Side-chain replacements in a nanobody against a cytoplasmic protein from Bacillota

The target is a cytoplasmic protein from Bacillota, possibly a single domain of it: MEKDTLTLLPNGSVIRLKEGTKKLVIYGRKQMLMTEPPRQFDYIGCLYPEGYINPDYTYVFNHEDIEEIIFRGYVDEEEEAFAGNLNE

The starting nanobody, numbered sequentially rather than by an antibody scheme: QVQLQESGGGLVQAGGSLRLSCAVSGIRSINIIWYWYRQAPGKQRELVAIINIFEDPRYADSAKGRFTISRDNTKNTVYLQMDNLKPEDTAVYYCNANFLEEDYWGQGTQVTVSS

Backbone model:
Amino acid sequence: MEKDTLTLLPNGSVIRLKEGTKKLVIYGRKQMLMTEPPRQFDYIGCLYPEGYINPDYTYVFNHEDIEEIIFRGYVDEEEEAFAGNLNE
Amino acid sequence: QVQLQESGGGLVQAGGSLRLSCAVSGIRSINIIWYWYRQAPGKQRELVAIINIFEDPRYADSAKGRFTISRDNTKNTVYLQMDNLKPEDTAVYYCNANFLEEDYWGQGTQVTVSS
């Protein structure tokens, strides 16, 4: 049970993926992409510093795909409560 | 090293159909925006179709209603189904993968439509 619980990075975190150099901003967690078959991803992000533009500049990835955590986003009790429910 | 491989081109009579495929190796992510371009002899390369990670397709006017772009993320492959082909569709077709603002190109596959 505890080994399957992963505390995800908060929204607003800035990261770089193992396969790229462009920085991304996380804006959602535990995203389901309705592909065939459907796939769940730990994160959805947009380009840093541009922010959200449109779906063509939107990226999904898992925690193990992250090469570098550049900035960890804001965390308070609301975030802790929300993040705790993501693993359910 | 990232490599793209197109396939499915060939010679077909007008009114016929072809299905092009393009597979990428060296990228495991589904964060690819796929493009199909074509270039006829003596003409500039032109966009044919785009598909993003949400499978939202967009088409050039010349392709609308006849061509369908799709993707299979389990195979890291993009497809272009070309129906009701016309001699004007004769060209070398290129796939392009845009990954995190980097562009990768295939070598192209010839499509020839005879009248």

All structures and binding effects here are computed predictions, not measurements.

1. p.Glu102Asp, in CDR3, ranks about level with the starting design, which serves as the template. Neither acid holds a steady contact with the target, so shortening the side chain has little to disturb. The template keeps Glu102.

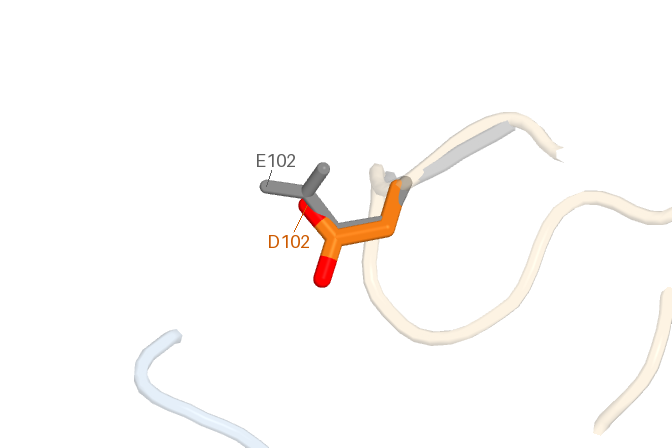
The p.Glu102Asp site, with the old side chain gray and the new one orange; target residues are blue in these close-ups, but none is near enough here. Only one of the repeated predictions is pictured each time, with dashes for its possible hydrogen bonds; only those that persist from model to model count as bonds in the text.

2. p.Phe54Glu, in CDR2, leaves predicted binding about the same. The phenyl ring lies against target Leu33, Pro55 and Thr58, whereas glutamate retains only Leu33. Binder Asn52 also stops packing against target Asp56. The contacts do not explain why these losses cost so little. Phe54 stays.

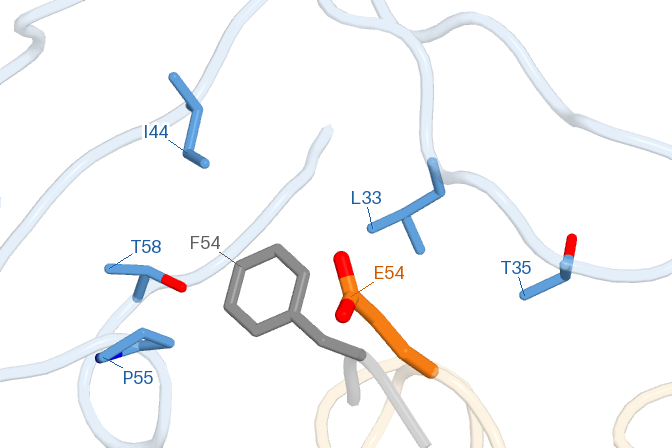
p.Phe54Glu beside target Leu33, Thr35, Ile44, Pro55 and Thr58.

3. The calculation is indifferent to p.Ser29Asn, in CDR1. Serine only grazes target Glu19, while the longer asparagine hydrogen-bonds to it. An exposed polar bond may do little more than replace bonds to water. The template is unchanged.

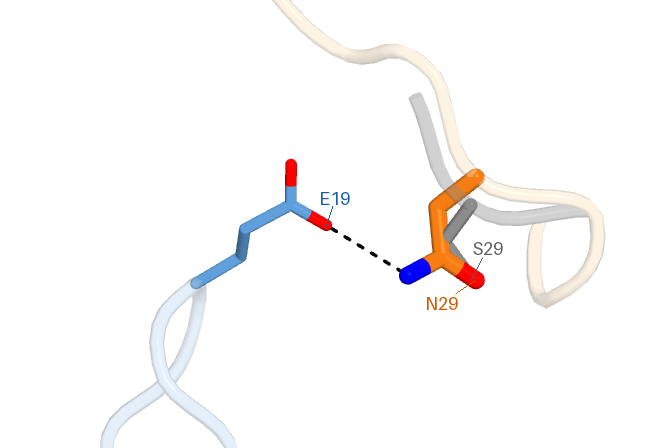
p.Ser29Asn next to target Glu19.

4. p.Glu101Leu, in CDR3, is favored by the calculation. Glutamate rests on target Leu47 but brings its negative charge close to target Glu50. Leucine keeps the Leu47 contact and adds target Lys22 and Tyr57, although binder Asn52 loses its packing on target Asp56. Relief of repulsion and better nonpolar packing probably both contribute. This variant becomes the template.

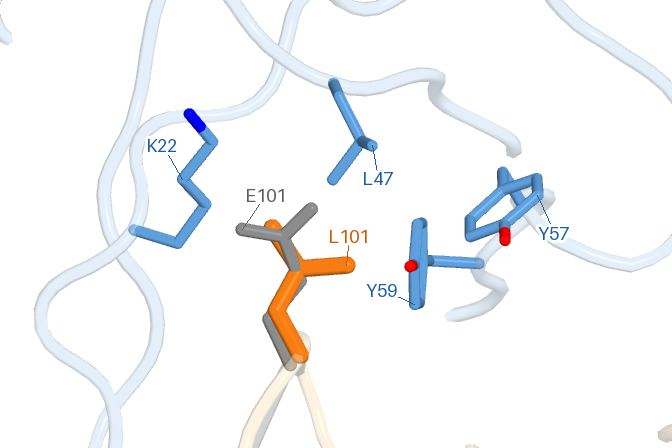
p.Glu101Leu among target Lys22, Leu47, Tyr57 and Tyr59.

5. With p.Arg28Thr, in CDR1, the ranking hardly moves. Arginine barely reaches target Glu19 in this template, while threonine makes both a backbone and a side-chain hydrogen bond to it. As at position 29, extra bonding to this loop glutamate brings no evident reward. Arg28 is retained.

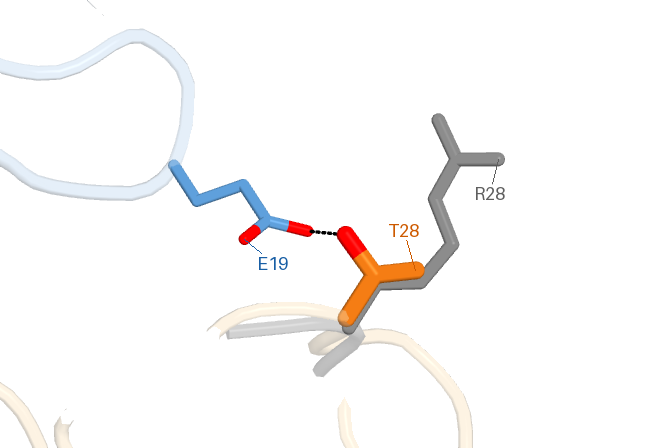
p.Arg28Thr next to target Glu19.

6. p.Leu100Ile, in CDR3, is neither a better nor a poorer predicted binder. Both isomers nestle against target Leu24 and Tyr59, and isoleucine also reaches Lys22. Elsewhere, binder Arg28 gains a salt bridge to target Asp65, and binder Glu102 a hydrogen bond to target Thr21. The patch seems to accept either aliphatic shape, and Leu100 remains.

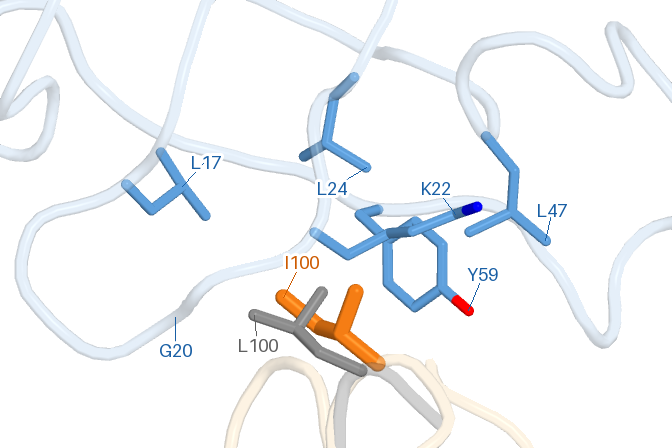
p.Leu100Ile with target Leu17, Gly20, Lys22, Leu24, Leu47 and Tyr59.

7. p.Asn31Val, in CDR1, is expected to reduce affinity. Asparagine sits against target Tyr59 and hydrogen-bonds to the backbone of target Val60, in a strand. Valine's side chain cannot make that bond and finds no steady contact, and binder Ile30 loses Val60 too. New contacts from binder Ser29 to target Glu19 and from binder Leu100 to target Leu17 apparently fail to compensate. Asn31 is kept.

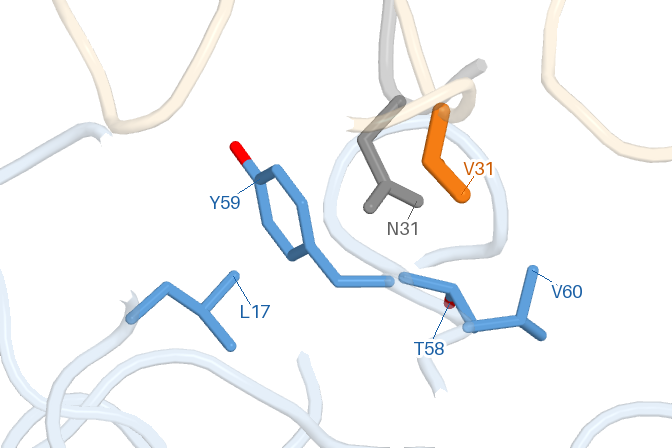
p.Asn31Val near target Leu17, Thr58, Tyr59 and Val60.

8. p.Arg58Tyr, in CDR2, ranks lower than the template. Arginine forms a salt bridge with target Asp56, and the neutral tyrosine makes no lasting contact in its place. Binder Ile53 also comes away from target Val60, and binder Phe54 from target Thr58, which suggests that the charge pair helps seat the loop. The replacement is dropped.

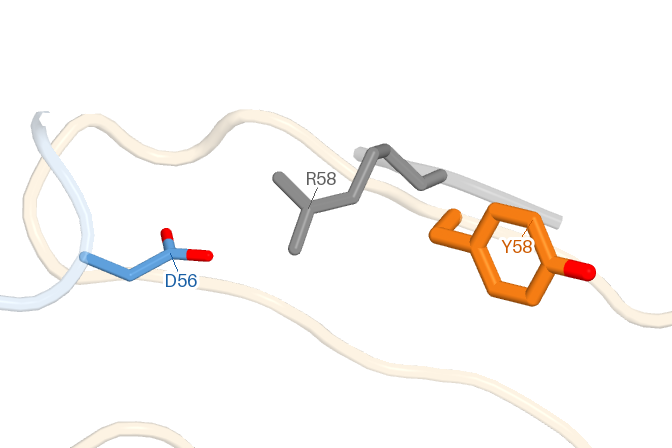
p.Arg58Tyr beside target Asp56.

9. p.Ile33Leu, in CDR1, is expected to enhance affinity greatly. Both side chains pack against target Asp56, and the one new contact is that binder Asn52 packs there again. Leucine branches one carbon farther from the backbone, which may let the two binder residues fit around the aspartate more comfortably. The contacts alone do not account for so large a gain. The template now carries Leu33 along with Leu101.

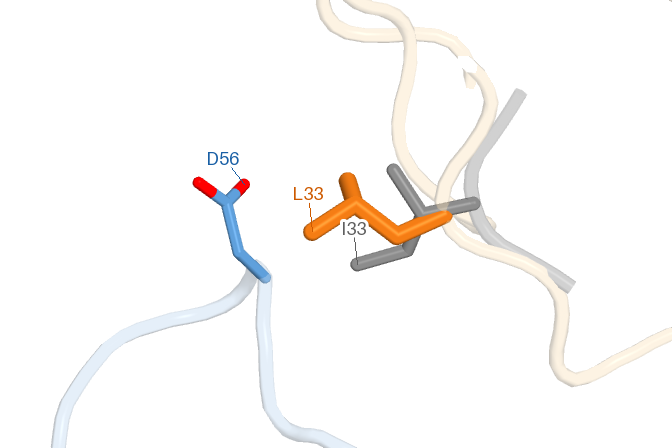
p.Ile33Leu against target Asp56.

10. p.Asn31Lys, in CDR1, is strongly disfavored by the calculation. Asparagine supplies the contact with target Tyr59 and the bond to the target's Val60 backbone. With lysine, the complex cannot be modelled with confidence, so there are no new contacts to interpret. Taken with valine, this suggests that the site needs a compact hydrogen-bonding group. Asn31 stays.

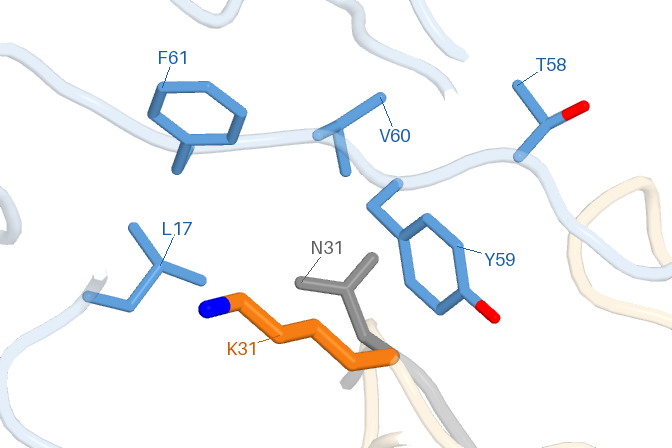
p.Asn31Lys laid onto the template's pose, near target Leu17, Thr58, Tyr59, Val60 and Phe61.

11. p.Asn52Val, in CDR2, gives a much poorer predicted binder. Asparagine both hydrogen-bonds to target Asp56 and packs against it, while valine makes only glancing contact. The neighbors shift: binder Ile53 trades target Val60 for target Leu33, binder Phe54 picks up Val60, and binder Glu55 meets target Pro55. In CDR1, Ser29 loses its backbone bond to target Glu19, and Ile30 leaves Val60. Losing one polar anchor thus seems to unsettle two loops. The template keeps Asn52.

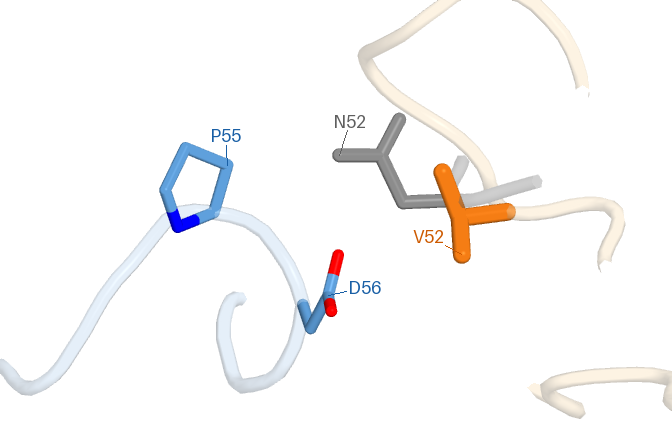
p.Asn52Val beside target Pro55 and Asp56.

12. The calculation disfavors p.Leu101Gly, in CDR3. Leucine's contacts with target Lys22, Leu47 and Tyr57 disappear, and glycine merely brushes target Tyr59. Binder Leu33 gains a contact with Tyr57, apparently too little to make up the loss. Glycine is uncharged too, so leucine's value probably lies in filling this patch as well as in avoiding repulsion. Leu101 is retained.

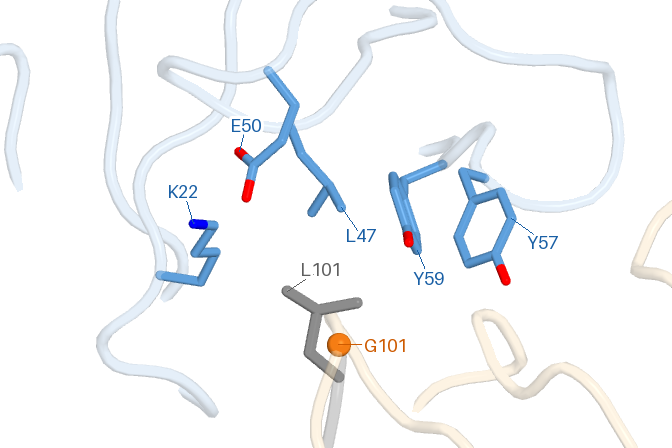
p.Leu101Gly with target Lys22, Leu47, Glu50, Tyr57 and Tyr59.

13. p.Arg28Thr, in CDR1, now made on the template with binder Leu33, again ranks about the same. Here arginine already bonds to target Glu19 through the backbone. Threonine preserves that bond and adds one from its hydroxyl, with no predicted benefit. It is not carried forward.

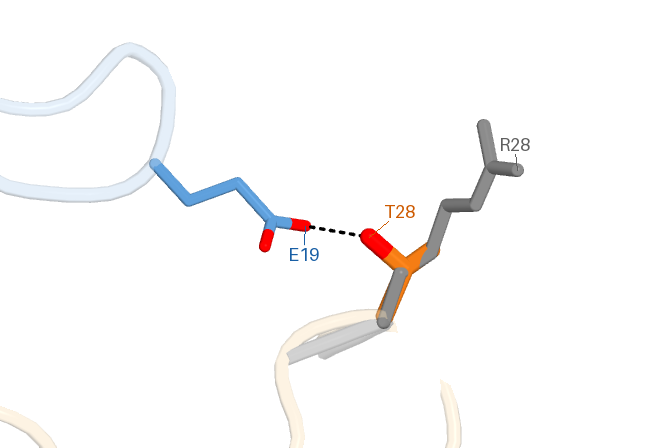
p.Arg28Thr on the Leu33 template, next to target Glu19.

14. p.Arg28Gly, at the same CDR1 position, is expected to leave affinity essentially unchanged. The backbone hydrogen bond to target Glu19 survives removal of the whole side chain. That would explain why arginine, threonine and glycine are interchangeable here. The template stays as it is.

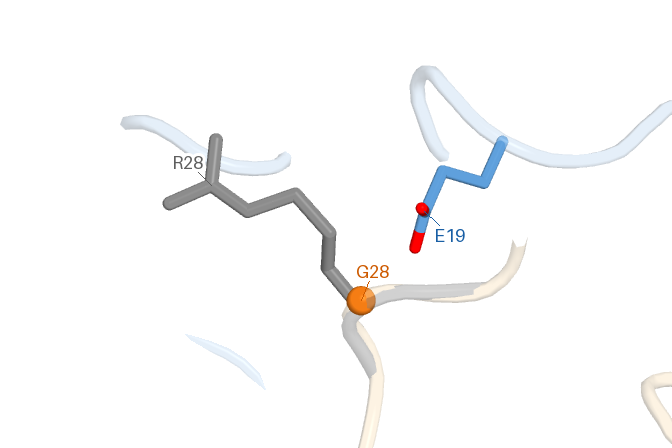
p.Arg28Gly next to target Glu19.

15. p.Gly26Asn, in CDR1, makes no appreciable difference to the ranking. Both residues are only marginally in touch with target Glu19, so the added amide seems to have no useful partner at this edge of the interface. Gly26 remains.

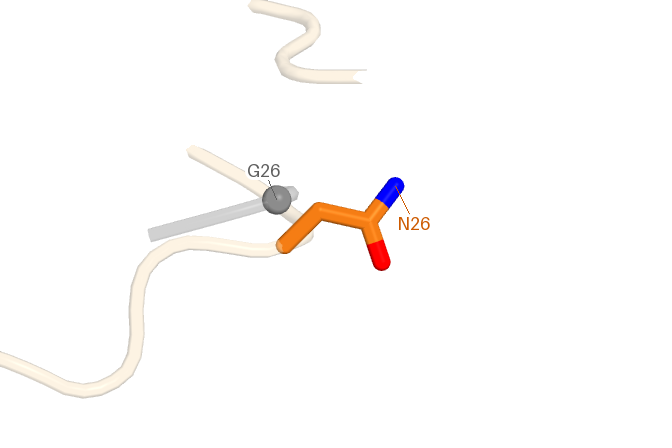
The p.Gly26Asn site, with no target residue close enough to draw.

16. p.Asn52Ile, in CDR2, ranks far lower than the template. Isoleucine packs against target Pro55 and Asp56 but cannot reproduce asparagine's hydrogen bond to Asp56. The shifts seen with valine recur: binder residues 53 to 55 take new partners, binder Ile30 and Ile53 lose target Val60, and binder Ser29 loses its bond to target Glu19. More packing appears to be no substitute for the amide, though the branching shared by valine and isoleucine may also hurt. Asn52 is kept.

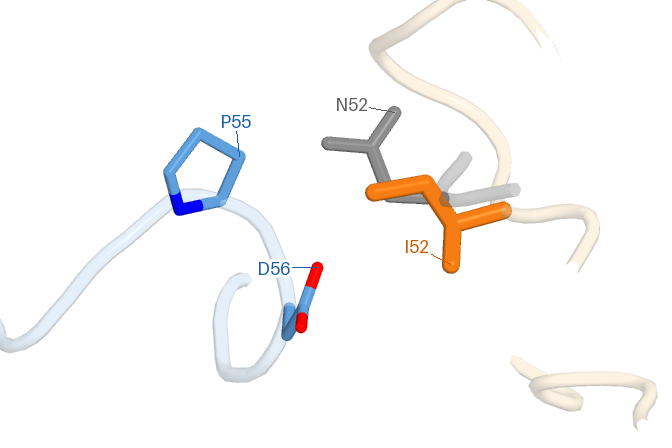
p.Asn52Ile beside target Pro55 and Asp56.

17. For p.Ile53Leu, in CDR2, the calculation shows no real preference. Leucine maintains isoleucine's contact with target Val60 and extends to target Leu33. Either isomer seems to cover this nonpolar surface adequately, and the template keeps Ile53.

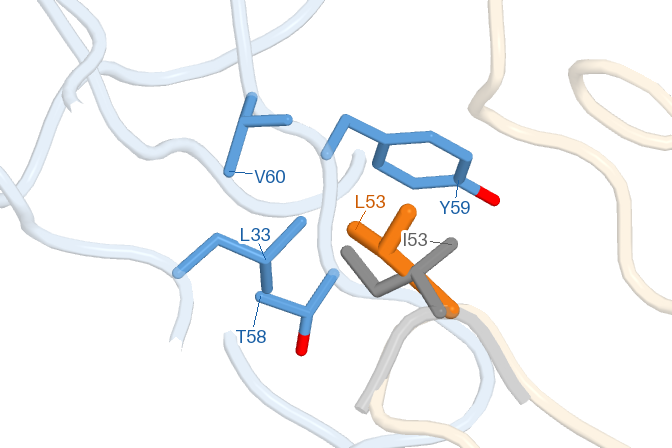
p.Ile53Leu with target Leu33, Thr58, Tyr59 and Val60.

The best design overall combines p.Glu101Leu and p.Ile33Leu. It ranks far higher than the start, and its interface is predicted with confidence: QVQLQESGGGLVQAGGSLRLSCAVSGIRSINILWYWYRQAPGKQRELVAIINIFEDPRYADSAKGRFTISRDNTKNTVYLQMDNLKPEDTAVYYCNANFLLEDYWGQGTQVTVSS

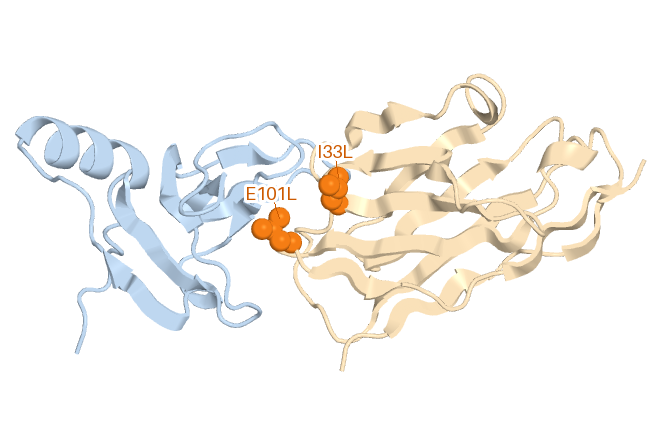
The final complex, with the target pale blue, the nanobody pale orange and the side chains that differ from the start as orange spheres.

Against this target, the predictions favor two small polar anchors on the binder: Asn31, bonded to the backbone of target Val60, and Asn52, bonded to target Asp56. Beside that aspartate, they strongly prefer leucine to isoleucine at binder position 33. They also prefer arginine to tyrosine at binder position 58, although its salt bridge is not among the final model's contacts.

At binder position 101, they favor a nonpolar side chain large enough to span target Lys22, Leu47 and Tyr57. Binder positions 53 and 100 add packing on target Val60 and on Leu24 and Tyr59, respectively, and accept leucine or isoleucine. Binder Ile30 covers target Phe41 and Val60 but is untested. Positions 26, 28, 29, 54 and 102 tolerate the replacements tried, and extra hydrogen bonds to target Glu19 bring no predicted gain.

The calculations argue against valine or lysine at binder position 31, valine or isoleucine at 52, and either an acid or a missing side chain at 101, next to target Glu50.